# Reading a minibinder's interface with a DUF4242 protein

The target is a bacterial DUF4242 domain-containing protein, possibly just one domain of it. Its binding site spans helices and adjoining loops, mixing nonpolar, polar and charged side chains. A 93-residue minibinder meets it with two helices.

Target sequence: MGKYMIETPHAAVDCRLIINQLHSQGYLYNFEWGCADGVHCGWAIVEAESEEQARMIVPSIVRKDARVVRLLKFDVDEAGEIHPF

Starting binder sequence: NKKERHEKFKLKMLKPELQFAANLFKKYIENPGDPKYLIFGALVIISVLDEPAPKEIVKEARELLEKIKKKGYPKEVEELVKEADRKIDILLN

Folding the sequences together gives this model.
């Protein structure tokens, strides 16, 4: 399992279709939206087994335009060494 | 294995999209004076990947589109209906 950031830019006309499809898939409430500022984009952080699996959460109509990025956290040990987790 | 989990996840995501398209076709059948439900349902179907899918998840969309084709639809949406019909054929093969 990995953690992924999803960014879903879309045309304003597609917004209703995207929101309805995310709702039916059970992922709607993972997404935050830029509509208050006129930015037609949704963002979510999800857990998935791969980038390909995370991308499948994006409705098919806008999937090719989505940006999916694997996320890491970092920790610092007592010696000051940085490691991902 | 990983391939099997991946294929299961693909179907988990595909099934709600096909069900949503079917629900849009139902709304068009109930209100045929407004073509937007047919247009949106067709666009959802056209947008999915060109891959075979289990007949049970495609069945309702197929049946409703066939009902729409028999009852008729505005000429301006004919190309979308043809494209959705072709996509459903791909999903069923």
């Amino acid at each position: 399992m990995g953690k992924y950031m999803i960014e879903t830019p879309h045309a304003a006309v597609d917004c209703r279709l995207i929101i309805n499809q995310l709702h039916s898939q059970g992922y709607l409430y993972n997404f935050e939206w830029g509509c208050a500022d006129g930015v037609h984009c949704g963002w979510a952080i999800v857990e998935a087994e791969s980038e390909e699996q995370a991308r499948m959460i994006v409705p098919s109509i806008v999937r090719k335009d989505a940006r999916v990025v694997r996320l890491l956290k970092f920790d610092v040990d007592e010696a000051g060494e940085i490691h991902p987790f | 294995n990983k391939k099997e989990r991946h294929e299961k996840f693909k179907l988990k995501m595909l099934k709600p999209e096909l069900q949503f398209a079917a629900n849009l076709f139902k709304k068009y059948i109930e209100n045929p004076g407004d073509p937007k439900y047919l247009i949106f349902g067709a666009l959802v179907i056209i947008s999915v990947l060109d891959e075979p899918a289990p007949k049970e998840i495609v069945k309702e969309a197929r049946e409703l589109l066939e009902k729409i084709k028999k009852k008729g639809y505005p000429k301006e949406v004919e190309e979308l209906v043809k494209e959705a019909d072709r996509k459903i054929d791909i999903l069923l093969n």

Every structure and binding effect here is computed rather than measured. Each variant makes one edit to the working design, the best binder so far, and is compared with it.

## The binder's first helix

What happens when K10M replaces a lysine in the first helix with methionine?

Prediction: Affinity is expected to stay about level. Both side chains rest against the target's Met56, suggesting that this contact needs no charge. The working design keeps Lys10.

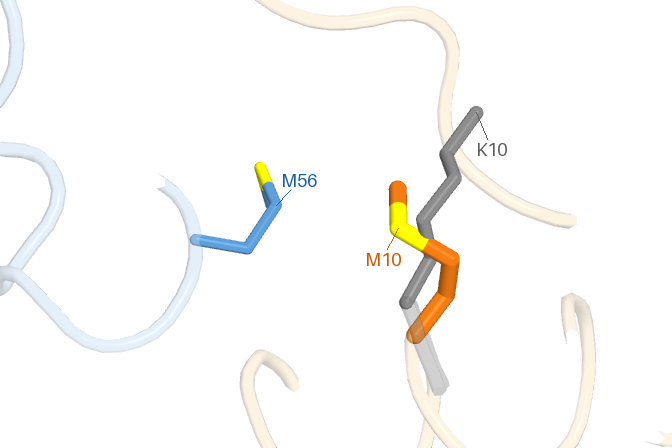
K10M beside target Met56, with the old side chain in gray, the new one in orange and the target in blue. These views use one predicted model apiece and draw its polar contacts as dashes; a bond that most other predictions lack is treated as absent in the text.

How does the binder fare with E17G?

Prediction: The edit is expected to hurt. Binder Glu17 hydrogen-bonds to the side chain and backbone of target Ser60 and forms a salt bridge with target Arg63. Glycine has no side chain to do this and can destabilize a helix, but the variant cannot be placed reliably on the target, so the cause is uncertain. Glu17 stays.

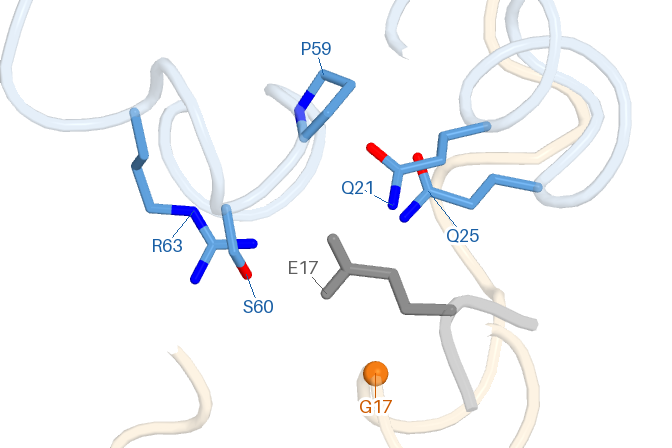
E17G, overlaid on the earlier design's pose, with target Gln21, Gln25, Pro59, Ser60 and Arg63.

What does R5K, exchanging one positive side chain for another, do?

Prediction: This variant underperforms in silico. Binder Arg5 forms a salt bridge with Glu49 in a target loop. Lysine may be a poor substitute for arginine's broad guanidinium group, though the variant yields no trustworthy bound structure to inspect. Arg5 remains.

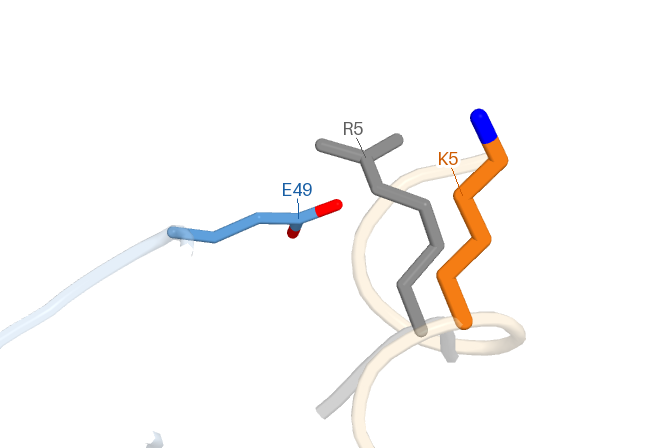
R5K with target Glu49.

## The edges of the interface

What follows from K36E, a charge reversal in the binder's second helix?

Prediction: Predicted affinity increases. Neither side chain holds a steady contact with the target, so direct contacts do not explain the result. Elsewhere, binder Leu14 now meets target Met56, and binder Glu17 meets target Pro59. K36E enters the working design.

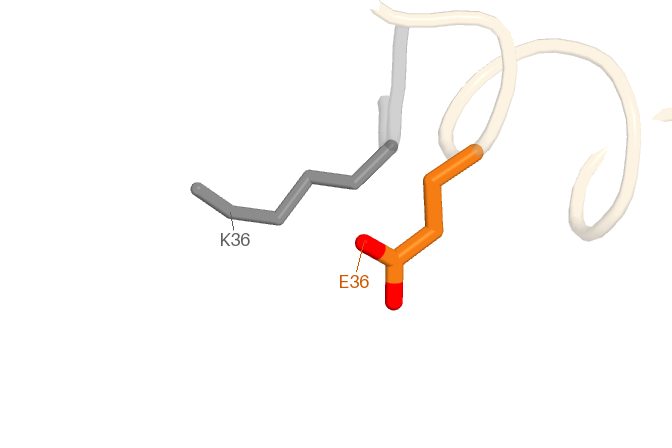
K36E, with no target residue near enough to draw.

How does K2Y, near the binder's amino terminus, compare?

Prediction: It comes out ahead in the prediction. Lys2 only grazes target Glu49, whereas tyrosine lies against the target's Glu49 and Ser50 and hydrogen-bonds to its Ser50 and Glu52. A ring with a hydroxyl seems to suit this polar edge, even though binder His6 loses its hydrogen bond to Glu52. K2Y is carried forward.

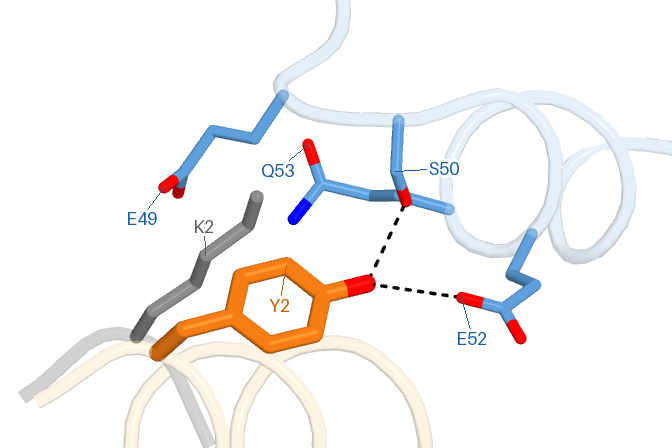
K2Y with target Glu49, Ser50, Glu52 and Gln53.

With Tyr2 in the binder, what is the effect of R5K?

Prediction: Predicted affinity decreases. Arginine's packing and salt bridge with target Glu49 disappear, lysine finds no lasting partner, and binder Tyr2 also loses touch with Glu49. Positive charge alone appears insufficient, and Arg5 is retained.

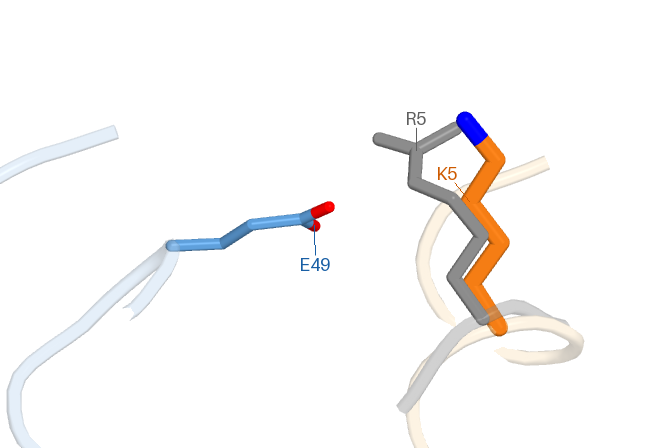
R5K beside target Glu49.

## Along both binder helices

What happens when V44W puts tryptophan in the second helix?

Prediction: The variant comes out behind in the prediction. Val44 touches target Leu17, while tryptophan also reaches the target's Gln21, Pro59 and Ile61. Binder Glu17 loses its contact with Pro59, so the large ring may be crowding a useful neighbor. Val44 stays.

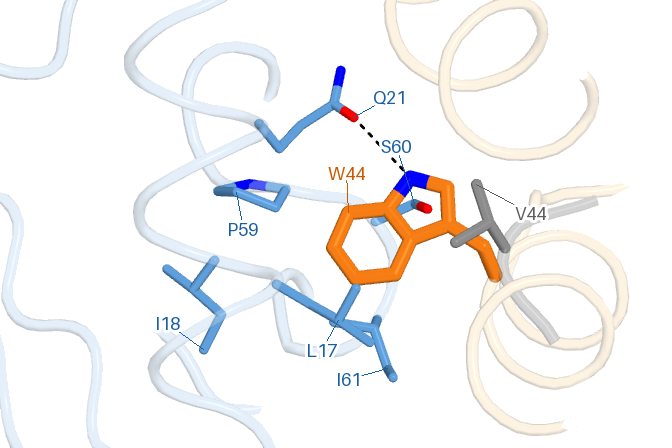
V44W with target Leu17, Ile18, Gln21, Pro59, Ser60 and Ile61.

Does H6R, in the first helix, change the picture?

Prediction: It is expected to hurt. His6 sits against the target's Glu52 and Gln53; arginine gains a salt bridge with Glu52 but leaves Gln53. Binder Tyr2 also loses its hold on target Glu49 and Ser50, which may outweigh the new charge pair. His6 is kept.

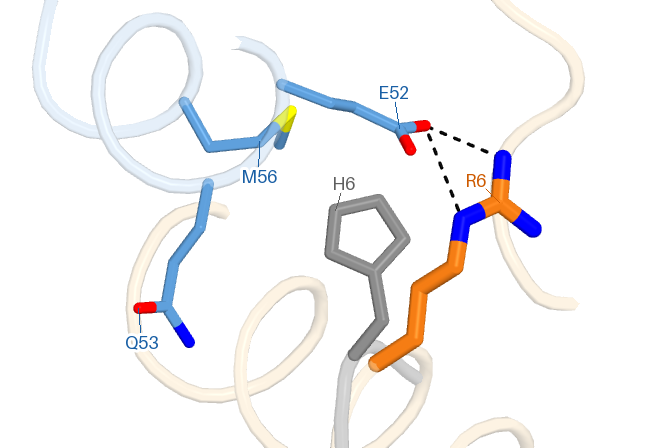
H6R with target Glu52, Gln53 and Met56.

What comes of P16K, farther along the same helix?

Prediction: The variant outperforms the working design in silico. Pro16 rests on the target's Ser24 and Gln25; lysine keeps the Gln25 contact and hydrogen-bonds to its backbone, while binder Met13 loses its own bond to Gln25. Binder Glu17 gains a hydrogen bond to target Gln21, and binder Glu36 a salt bridge with target Arg16. Removing proline may let the helix settle more favorably. P16K is adopted.

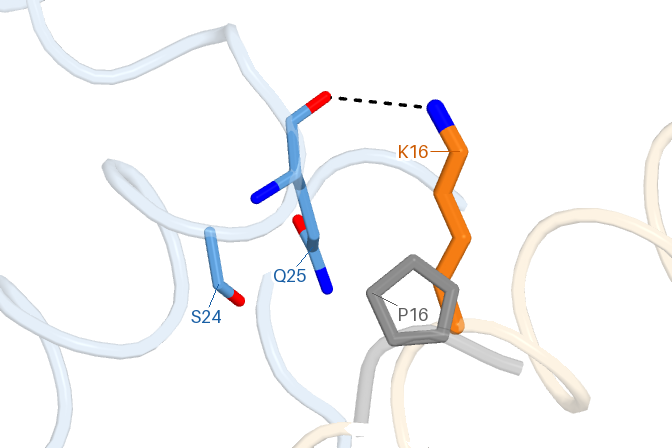
P16K with target Ser24 and Gln25.

How does L43K, which adds a charge to the second helix, fare?

Prediction: This edit is expected to help. Leu43 scarcely reaches target Ile61, whereas lysine forms a salt bridge with target Asp14, a plausible source of the gain. Binder Phe40 also meets Asp14, and the binder's Glu36 and Tyr37 settle against target Leu17. L43K joins the working design.

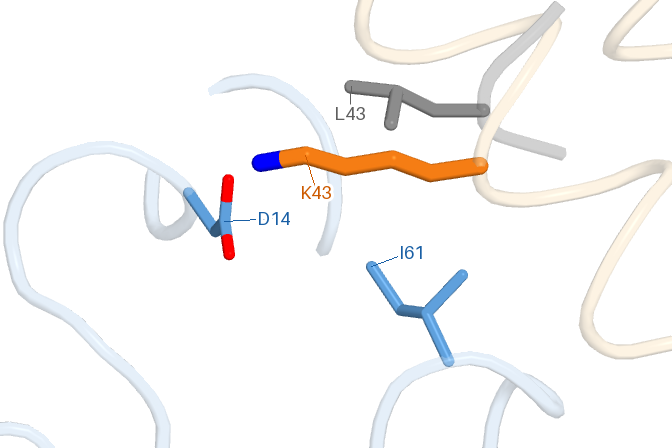
L43K with target Asp14 and Ile61.

## Around the target's Gln21

What does V44M, a longer and more flexible side chain, do?

Prediction: Predicted affinity decreases. In the current working design, Val44 lies against target Ile61. Methionine meets target Gln21 instead, and binder Ser47 loses its hydrogen bonds to target Ser60 and the Ile61 backbone. The extra length may disturb the fit against this loop, and valine is retained.

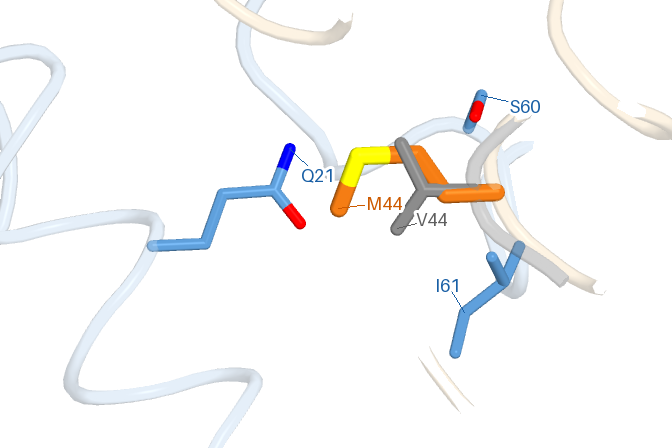
V44M with target Gln21, Ser60 and Ile61.

What if F20Q trades an aromatic ring in the first helix for an amide?

Prediction: The variant underperforms in silico. Phe20 spans the target's Asn20, Gln21 and Ser24, but glutamine touches only Gln21. The binder also loses hydrogen bonds to target Gln21 and Gln25 and its salt bridge with target Arg16, suggesting that the ring helps position other residues. Phe20 stays.

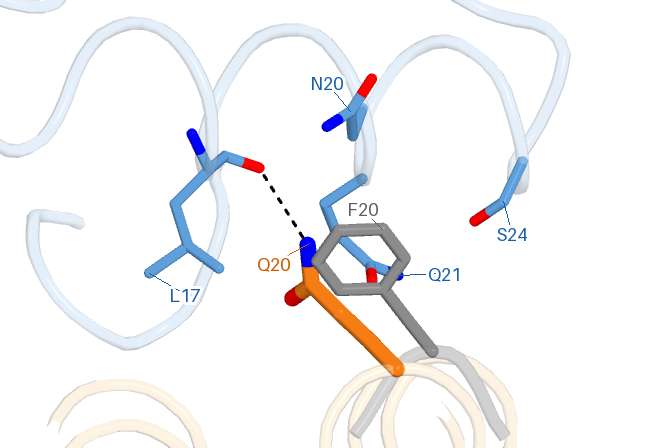
F20Q with target Leu17, Asn20, Gln21 and Ser24.

## Facing the target's Met56 and Glu49

How does the first helix respond to L14F?

Prediction: The two designs come out about even. Leucine and phenylalanine both lean on target Met56, and the ring gains no new partner. The working design keeps Leu14.

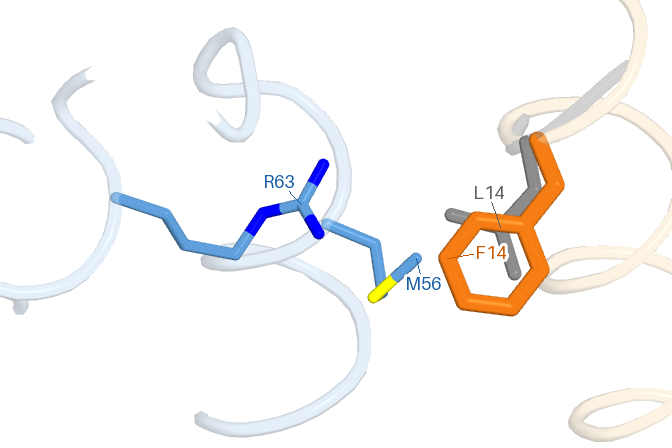
L14F with target Met56 and Arg63.

What is the effect of reversing a charge with R5E?

Prediction: Predicted affinity decreases sharply. Arg5's salt bridge with target Glu49 is gone, and glutamate makes no stable contact, probably because the two acids repel. Binder Tyr2 also leaves Glu49, and binder Lys16 leaves target Gln25. Arg5 remains.

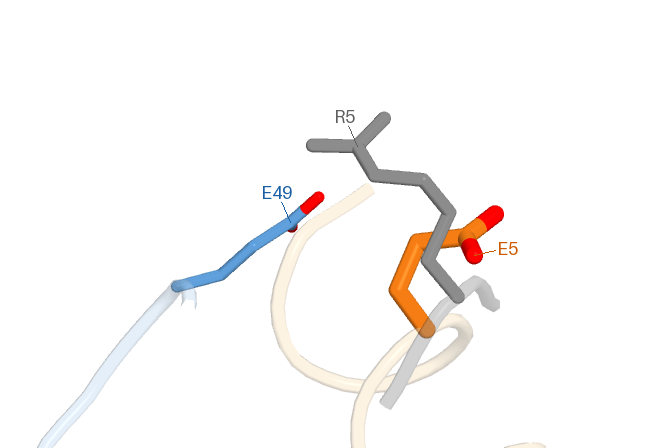
R5E with target Glu49.

## The middle of the interface

Where does V44I, which adds a single carbon, land?

Prediction: Computed affinity is essentially unchanged. Valine sits against target Ile61, while isoleucine only brushes the target's Gln21, Ser60 and Ile61. Taken with tryptophan and methionine, this suggests a preference for compact, beta-branched side chains. Val44 is kept.

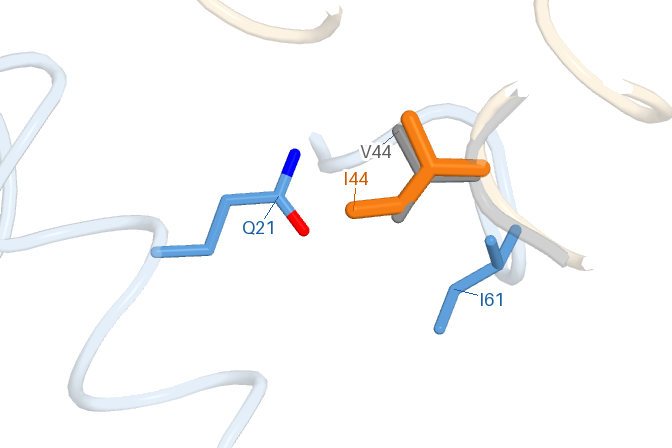
V44I with target Gln21 and Ile61.

How does F20L, exchanging one nonpolar side chain for another, compare?

Prediction: It comes out far behind in the prediction. Leucine keeps the contacts with target Asn20 and Gln21 but misses Ser24. In the binder's second helix, Glu36 and Tyr37 lose target Leu17, and Phe40 loses target Asp14. Since glutamine also falls short, the ring's shape probably matters more than nonpolar character alone. Phe20 is retained.

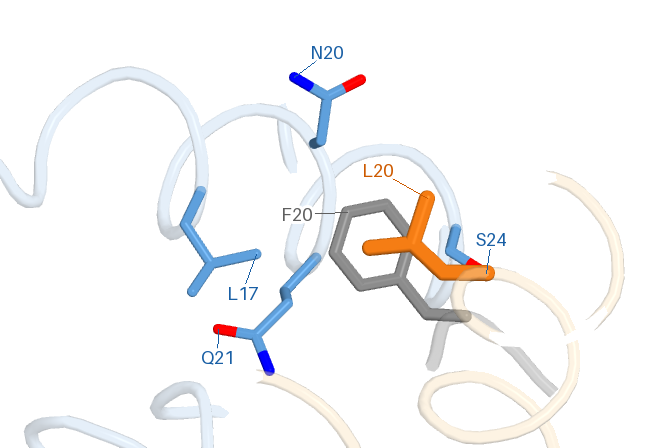
F20L with target Leu17, Asn20, Gln21 and Ser24.

## The whole interface

The best design overall carries K2Y, P16K, K36E and L43K. It far outperforms the starting binder in silico, and its interface is modelled with confidence.

Final binder sequence: NYKERHEKFKLKMLKKELQFAANLFKKYIENPGDPEYLIFGAKVIISVLDEPAPKEIVKEARELLEKIKKKGYPKEVEELVKEADRKIDILLN

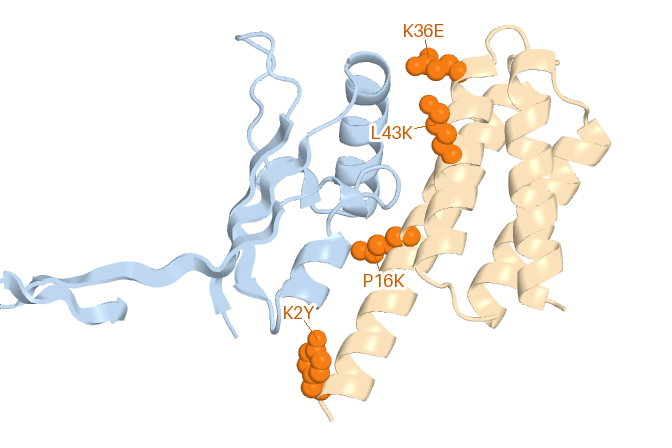
The final complex, with the target in pale blue, the binder in pale orange and side chains that differ from the start as orange spheres.

On the binder's first helix, the predictions favor tyrosine at position 2 and arginine at 5 against the target's Glu49 loop. They favor lysine at 16 for the backbone of target Gln25, glutamate at 17 for target Ser60 and Arg63, and an aromatic ring at 20 across target Asn20, Gln21 and Ser24. The binder's Phe9, Lys10, Met13 and Leu14 cover target Met56, with some latitude at 10 and 14.

On the second helix, they favor glutamate at 36 and lysine at 43, opposite the target's Arg16 and Asp14 respectively. A compact, branched residue suits position 44, between binder Phe40 on the target's nonpolar patch and binder Ser47 at its Ser60 loop.

The predictions argue against lysine and especially glutamate at binder position 5, arginine at 6, glycine at 17, losing the ring at 20, and long or bulky side chains at 44, where new contacts come at the expense of a neighbor's.